# A nanobody against an HTH cro/C1-type domain-containing protein

The nanobody covers a mostly helical surface of its target, an HTH cro/C1-type domain-containing protein. Leucine and isoleucine side chains lie among polar and charged residues there, and two short loops expose backbone groups where helices end.

Target sequence: MKLSNNLKKYRKNIGLTQAELAELVKVSRKTINTLENGLYVPSTMLSLSIAKILNLTVEDIFFIEL

Starting nanobody: EVQLLESGGGEVQPGGSLRLSCAASGFNLSNHRLSWYRQAPGKQREWVSVILSDGEIYYAESVKGRFTISRDNAKNTLYLQMSSLRAEDTAVYYCTSVGKISRRDTPQKAYWGQGTLVTVKP

The predicted pose of the binder on its target:
């Protein structure tokens, strides 16, 4: 069971770089990069912050794969 | 036809002020995520400011304290008030508008204007 995401797609769609999203949600660019590559499971707070910045719900972005 | 049209760009001296406007037609800006971006010659486009759909406002550190984003829902227009302008603010400025996605499998639509040029002369 694995957490998957479409963050890169949605971030690029609204024109934000990894660094810009990171600044908005107050994490490092590396955190955004590892998150997008499936190497990092975000906290609930980070997931909600990302969703708010992108005008999406958490479930629009993140989902569980078996 | 959905359209965003920026205006108000021009030449100013350092320390000067400009107000950019972004008029929307074919859709309502209310409850949208509204942003300004800019792209200097030879550089990547960068984010400048955003009003989230809930009304929260954020600025890039490079413009914080000098730029003010706002909207007038009656005129269906987004604004960027720029003051204390510097040479590094020279860029083409673009507005964007993003509505809420209605279904997870539906692409989120982002509308972009064609841009207005701001030149801050040395």
């Amino acid at each position: 069971m694995k957490l998957s995401n479409n963050l890169k797609k949605y971030r690029k769609n609204i024109g934000l770089t990894q660094a810009e999203l990171a600044e908005l949600v107050k994490v490092s660019r590396k955190t955004i990069n590892t998150l997008e590559n499936g190497l990092y499971v975000p906290s609930t707070m980070l997931s909600l912050s990302i969703a708010k910045i992108l005008n999406l719900t958490v479930e629009d972005i993140f989902f569980i794969e078996l | 036809e959905v359209q965003l049209l920026e205006s108000g760009g021009g030449e100013v001296q350092p320390g000067g002020s400009l107000r950019l406007s972004c008029a929307a037609s074919g859709f309502n800006l209310s409850n949208h995520r509204l942003s300004w971006y800019r792209q200097a010659p030879g550089k990547q486009r960068e984010w400048v400011s955003v009003i989230l759909s809930d009304g929260e406002i954020y600025y890039a550190e490079s413009v914080k304290g000098r730029f003010t984003i706002s909207r007038d829902n009656a005129k269906n227009t987004l604004y960027l008030q720029m003051s204390s302008l510097r040479a590094e603010d020279t860029a083409v400025y673009y507005c964007t508008s993003v509505g809420k996605i209605s279904r997870r499998d539906t692409p989120q639509k982002a509308y972009w204007g064609q841009g207005t040029l701001v030149t801050v002369k040395p």

Numbering runs sequentially along each chain rather than following an antibody scheme. On the target, the site spans Lys9 to Leu16, Glu20 to Leu24, and Lys52 to Leu56. Each trial mutates the template, meaning the best design so far. All structures and outcomes here are computed predictions, not laboratory measurements.

## 1. Position 33

Tryptophan in place of Arg33, in CDR1, ranks lower than the template. Arginine hydrogen-bonds to the backbone of target Ile53 and rests against target Asn55. Tryptophan touches target Ile14 and Asn55 but lacks that bond, and binder Val98 and Gly99 lose their backbone bonds to Asn55. The added packing seems a poor exchange.

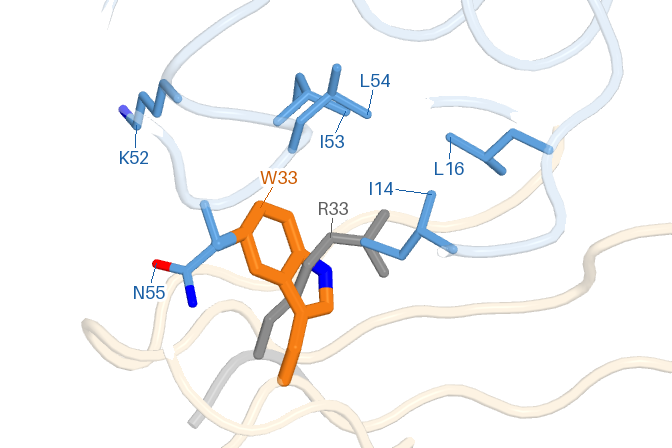
Tryptophan (orange) in place of Arg33 (gray), with target residues (blue) including Ile14, Ile53 and Asn55. These views use one predicted model apiece and draw its polar contacts as dashes; some don't hold up in repeat predictions, and the text doesn't count them.

## 2. Position 33

Lysine in place of Arg33 is far inferior by the score. It keeps the positive charge and lies against target Ile53 and Asn55, but makes no backbone bond. Binder Tyr58 also loses contact with Ile53, and binder Gly99 its bond to Asn55. Charge alone appears insufficient.

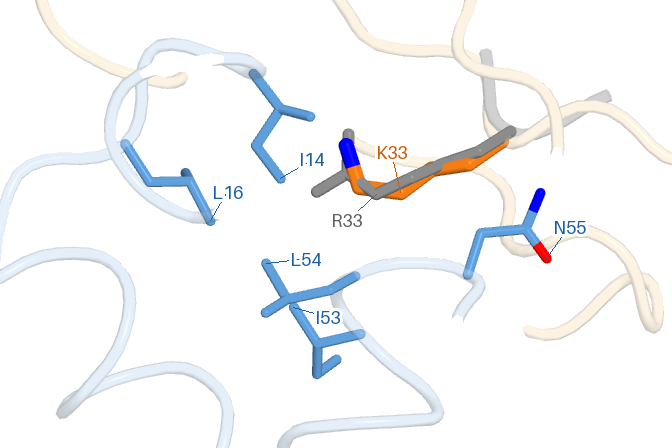
Lysine in place of Arg33, with target Ile53 and Asn55.

## 3. Positions 58 and 109

Phenylalanine in place of Tyr58 (CDR2), with glutamate in place of Lys109 (CDR3), ranks about level and is not kept. Either ring covers target Leu24 and Ile53, suggesting that the hydroxyl adds little. Neither residue at 109 steadily contacts the target.

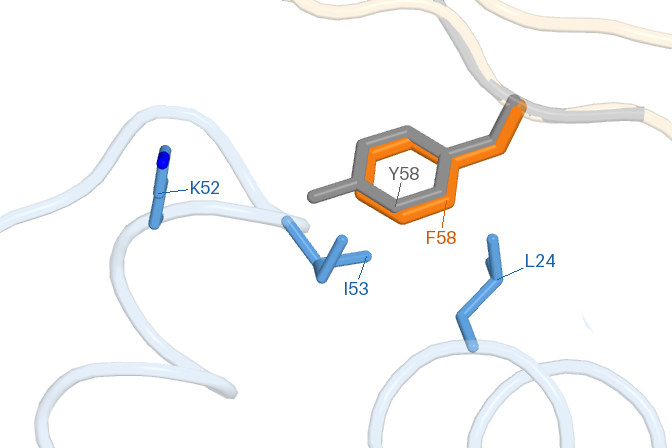
Phenylalanine in place of Tyr58, with target Leu24 and Ile53.

## 4. Positions 58 and 104

Tryptophan in place of Tyr58, with proline in place of Arg104 (CDR3), scores about the same, so the template stays. Tryptophan retains target Ile53 but leaves Leu24, while proline drops arginine's glancing contacts. In the binder framework, Arg45 gains a hydrogen bond to the backbone of target Gly15 and a salt bridge to target Glu20, while Tyr37 and Trp47 lose contacts along target Ile14 to Leu16. These changes may cancel.

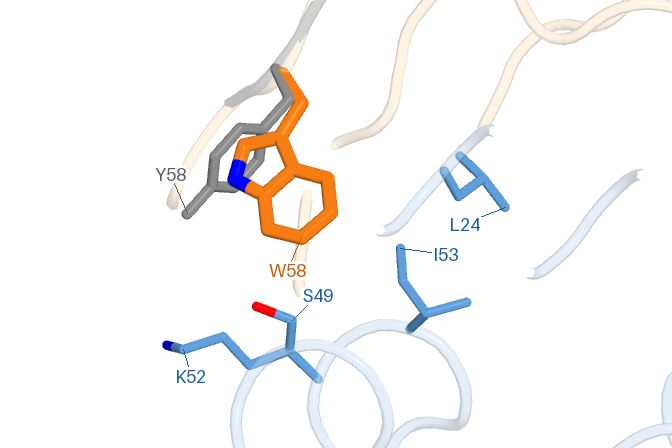
Tryptophan in place of Tyr58, with the old binder overlaid on the new pose beside target Leu24 and Ile53.

## 5. Position 98

Glutamate in place of Val98, in CDR3, is predicted to destabilize the complex. Valine sits against target Ile14, and its backbone bonds to target Asn55. Glutamate only grazes both, and binder Gly99 loses its bond to Asn55 too. A carboxylate probably suits this nonpolar spot poorly.

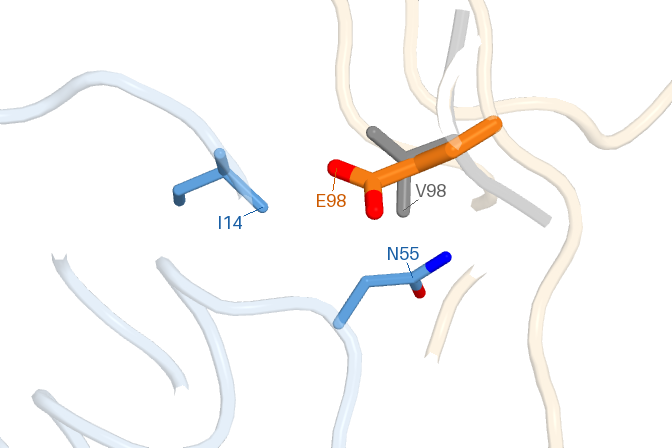
Glutamate in place of Val98, with target Ile14 and Asn55.

## 6. Position 110

Valine in place of Ala110, in CDR3, ranks higher and enters the template. Alanine scarcely reaches target Asn13, whereas valine nestles against both Asn13 and Ile14. Its branched side chain plausibly fills space that alanine leaves open.

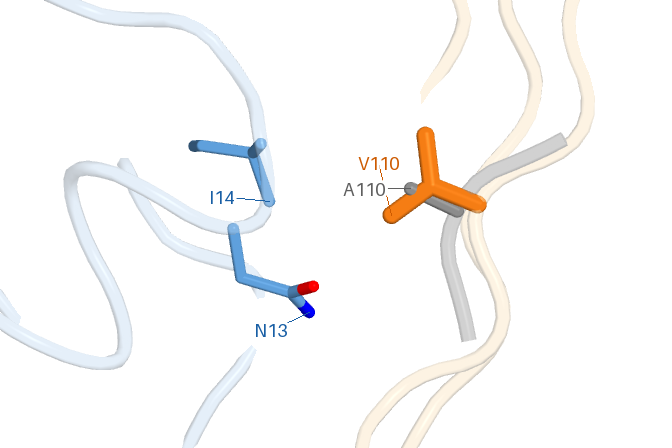
Valine in place of Ala110, with target Asn13 and Ile14.

## 7. Position 52

Valine in place of Leu52, in CDR2, leaves the ranking essentially unchanged and is not adopted. The shorter side chain still meets target Lys52 and Ile53. Binder Gln108 gains a bond to the backbone of target Asn55, without evident benefit.

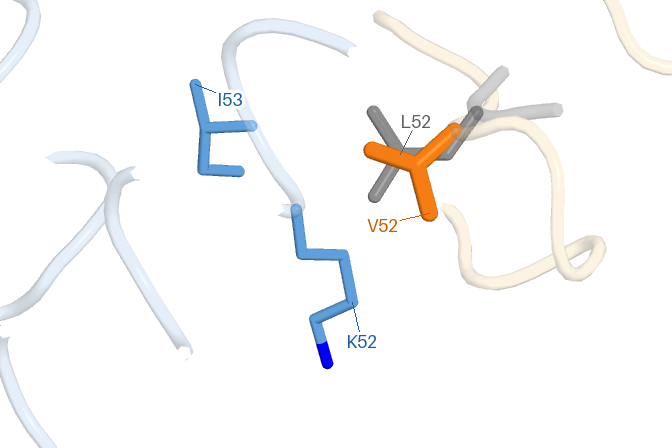
Valine in place of Leu52, with target Lys52 and Ile53.

## 8. Positions 101 and 107

Proline in place of Ile101, with leucine in place of Pro107, is predicted to stabilize the complex, and both CDR3 mutations join the template. Position 101 keeps its contact with target Leu56. Position 107, previously without a steady partner, now lies against target Lys9, Tyr10 and Asn13. Binder Gln108 adds hydrogen bonds to Asn13 and the Tyr10 backbone, although binder Gly99 loses its bond to target Asn55. Relocating a rigid proline may reshape the loop, but neither mutation can be credited alone.

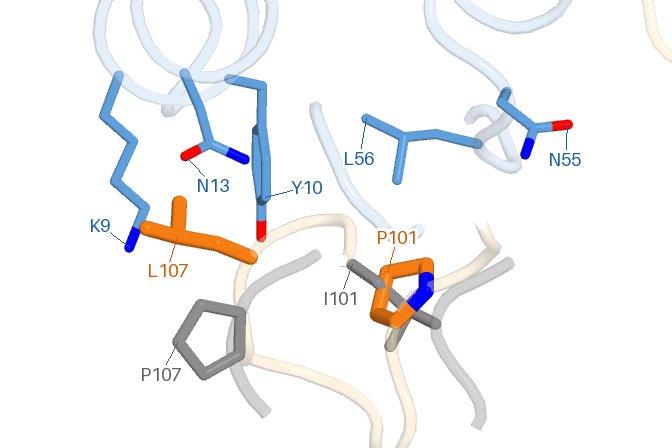
Proline in place of Ile101 and leucine in place of Pro107, with target Lys9, Tyr10, Asn13 and Leu56.

## 9. Positions 56 and 107

Tyrosine in place of Glu56 (CDR2), with phenylalanine in place of Leu107, ranks far lower. Glutamate's salt bridge to target Lys52 gives way to simple packing. Phenylalanine retains target Lys9 and Asn13 but misses Tyr10, and binder Gln108 loses its recently gained contacts. Either mutation, or both, could be responsible.

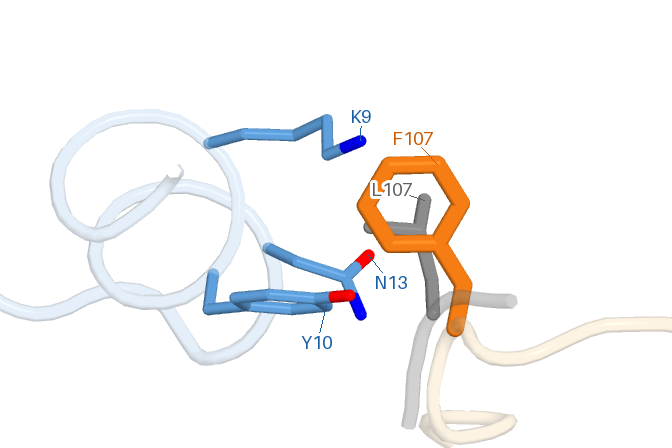
Phenylalanine in place of Leu107, with target Lys9, Tyr10 and Asn13.

## 10. Position 58

Tryptophan in place of Tyr58, now alone, is predicted to destabilize the complex greatly. It keeps target Leu24 and Ile53 and adds a bond to the Leu24 backbone, while binder Tyr37 loses target Leu16. These contacts hardly explain so large a drop. Trial 4 has a different template and a second mutation, so tolerance of this bulky ring may depend on context.

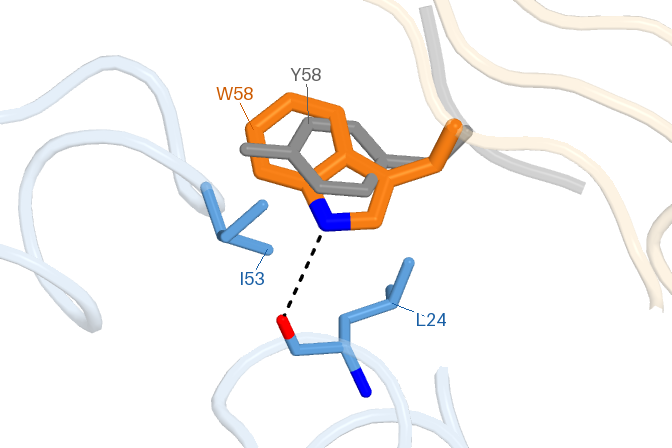
Tryptophan in place of Tyr58, with target Leu24 and Ile53.

## 11. Position 58

Phenylalanine in place of Tyr58, by itself, is comparable by the score, and tyrosine stays. Contact with target Leu24 and Ile53 persists. As in trial 3, a six-membered ring seems sufficient for this nonpolar patch.

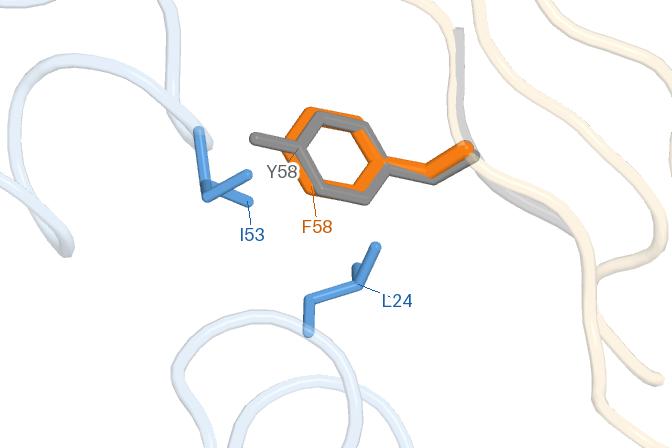
Phenylalanine in place of Tyr58, with target Leu24 and Ile53.

## 12. Position 33

Asparagine in place of Arg33 is superior by the score and is carried forward. Still touching target Asn55, it hydrogen-bonds to the backbone of target Lys52 as well as Ile53. Asn55 exchanges a bond with binder Ser53 for one with the backbone of binder Asn31. A short amide appears well matched to the exposed backbone at this helix end.

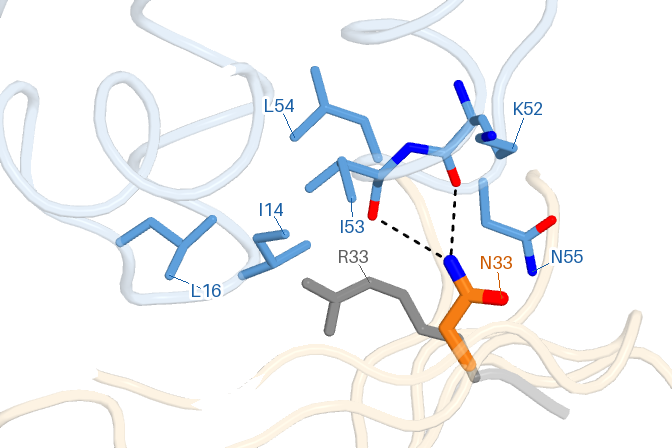
Asparagine in place of Arg33, with target Lys52, Ile53 and Asn55.

## 13. Positions 54 and 108

Tyrosine in place of Asp54 (CDR2), with tryptophan in place of Gln108 (CDR3), ranks lower. Position 54 gives up a faint contact with target Lys52. Tryptophan packs broadly and keeps the bond to the backbone of target Leu54, but loses glutamine's bonds to target Tyr10 and Asn13. Binder Leu107 also disengages. Disruption of this network is a plausible cause, though the mutations are not tested separately.

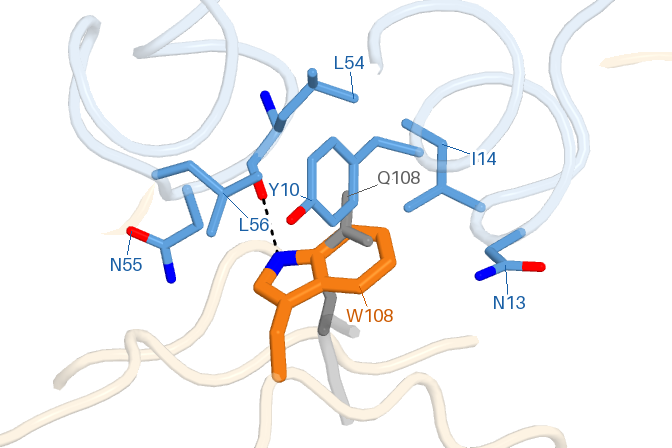
Tryptophan in place of Gln108, with target Tyr10, Asn13, Ile14 and Leu56.

## 14. Position 107

Asparagine in place of Leu107 roughly ties with the template, which keeps leucine. Its contacts with target Lys9, Tyr10 and Asn13 vanish, along with some made by binder Gln108. The contacts do not explain the tie, which cautions against crediting trial 8 to leucine's packing.

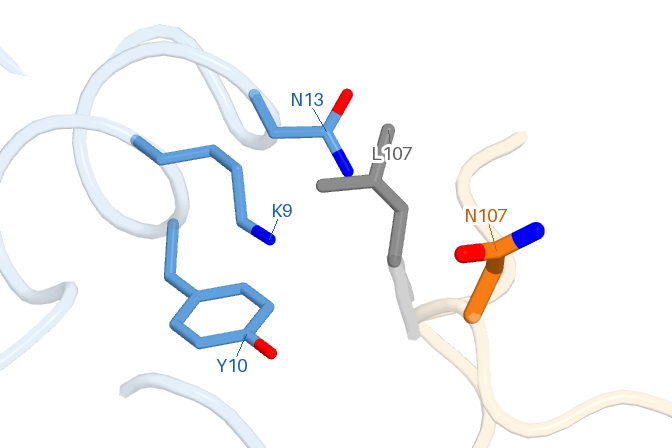
Asparagine in place of Leu107, with target Lys9, Tyr10 and Asn13.

## 15. Position 100

With threonine in place of Lys100, in CDR3, the ranking holds steady and lysine remains. Lysine leans on target Asn55 while threonine merely brushes it, so this contact and charge seem dispensable.

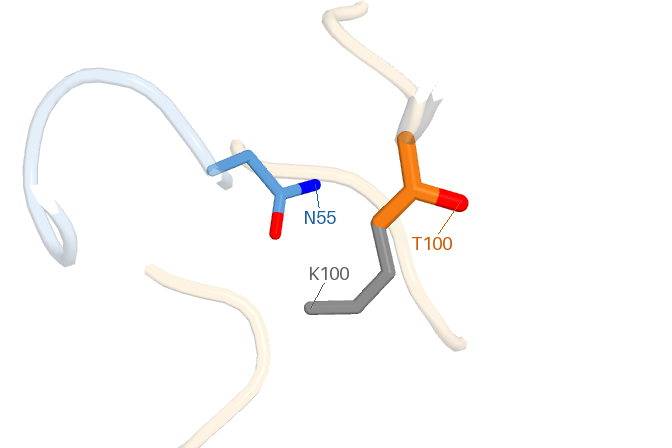
Threonine in place of Lys100, with target Asn55.

## 16. Positions 28 and 98

Serine in place of Asn28 (CDR1), with threonine in place of Val98, leaves predicted stability about the same, and neither is kept. Position 28 has no steady target contact either way. Threonine, branched like valine, preserves the packing against target Ile14 and the backbone bond to target Asn55 that glutamate loses.

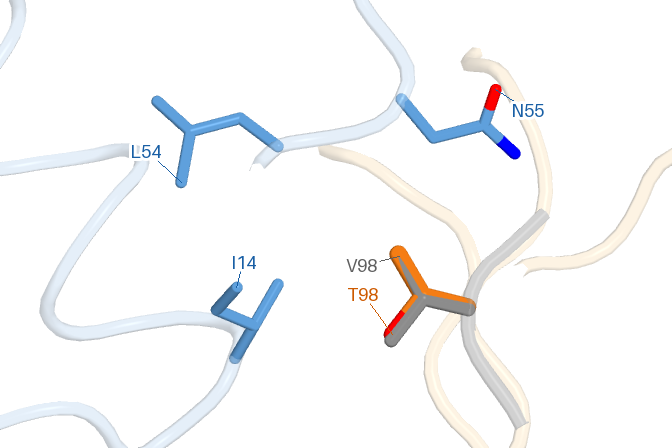
Threonine in place of Val98, with target Ile14 and Asn55.

## 17. Position 33

Histidine in place of Asn33 ranks about equal, so asparagine stays. Histidine keeps the bond to the backbone of target Lys52 and the contact with target Asn55. Target Ile53 loses its bond to position 33 and its contact with binder Leu52. A compact polar residue that bonds to this helix end may be enough.

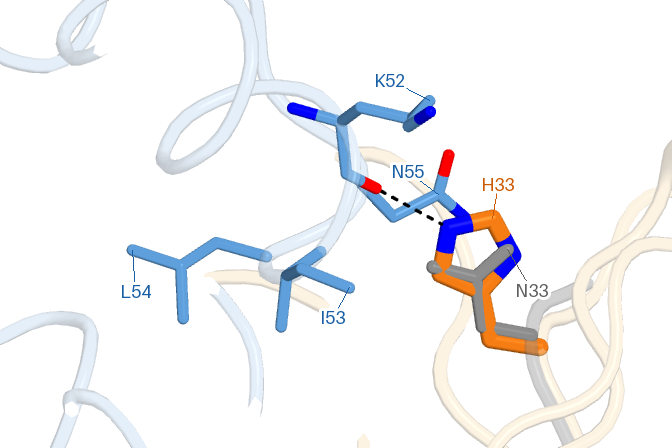
Histidine in place of Asn33, with target Lys52, Ile53 and Asn55.

## What this target wants from a binder

The best design ranks far higher than the start and carries the mutations to Asn33, Pro101, Leu107 and Val110.

Final nanobody: EVQLLESGGGEVQPGGSLRLSCAASGFNLSNHNLSWYRQAPGKQREWVSVILSDGEIYYAESVKGRFTISRDNAKNTLYLQMSSLRAEDTAVYYCTSVGKPSRRDTLQKVYWGQGTLVTVKP

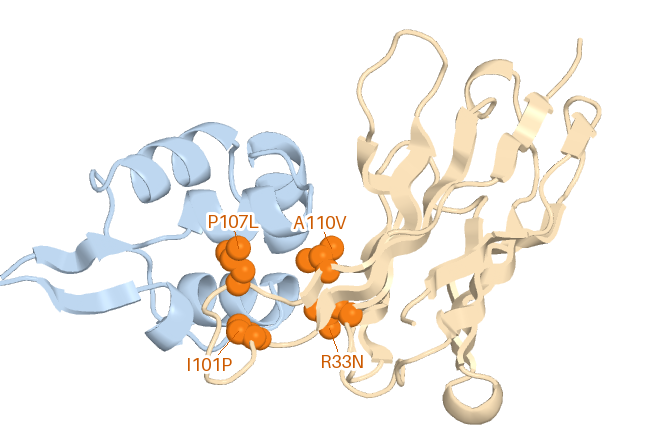
The final complex, with the target pale blue, the binder pale orange, and side chains that differ from the start as orange spheres.

The predictions favor a compact hydrogen-bonding residue, asparagine or histidine, at binder position 33, facing the backbone around target Lys52. Against target Ile14 they favor small branched side chains: valine at 110, and valine or threonine at 98. Tyrosine or phenylalanine at 58 and leucine or valine at 52 suit the patch around target Ile53. Binder Tyr37 and Trp47 cover the region of target Leu16, but are never varied.

Paired mutations support, less directly, keeping the binder's Glu56 salt bridge, its Gln108 hydrogen bonds, and Pro101 with leucine or asparagine at 107. The predictions disfavor lysine or tryptophan at 33, glutamate at 98, tryptophan alone at 58, and the aromatic pairs tried at 56 and 107 and at 54 and 108.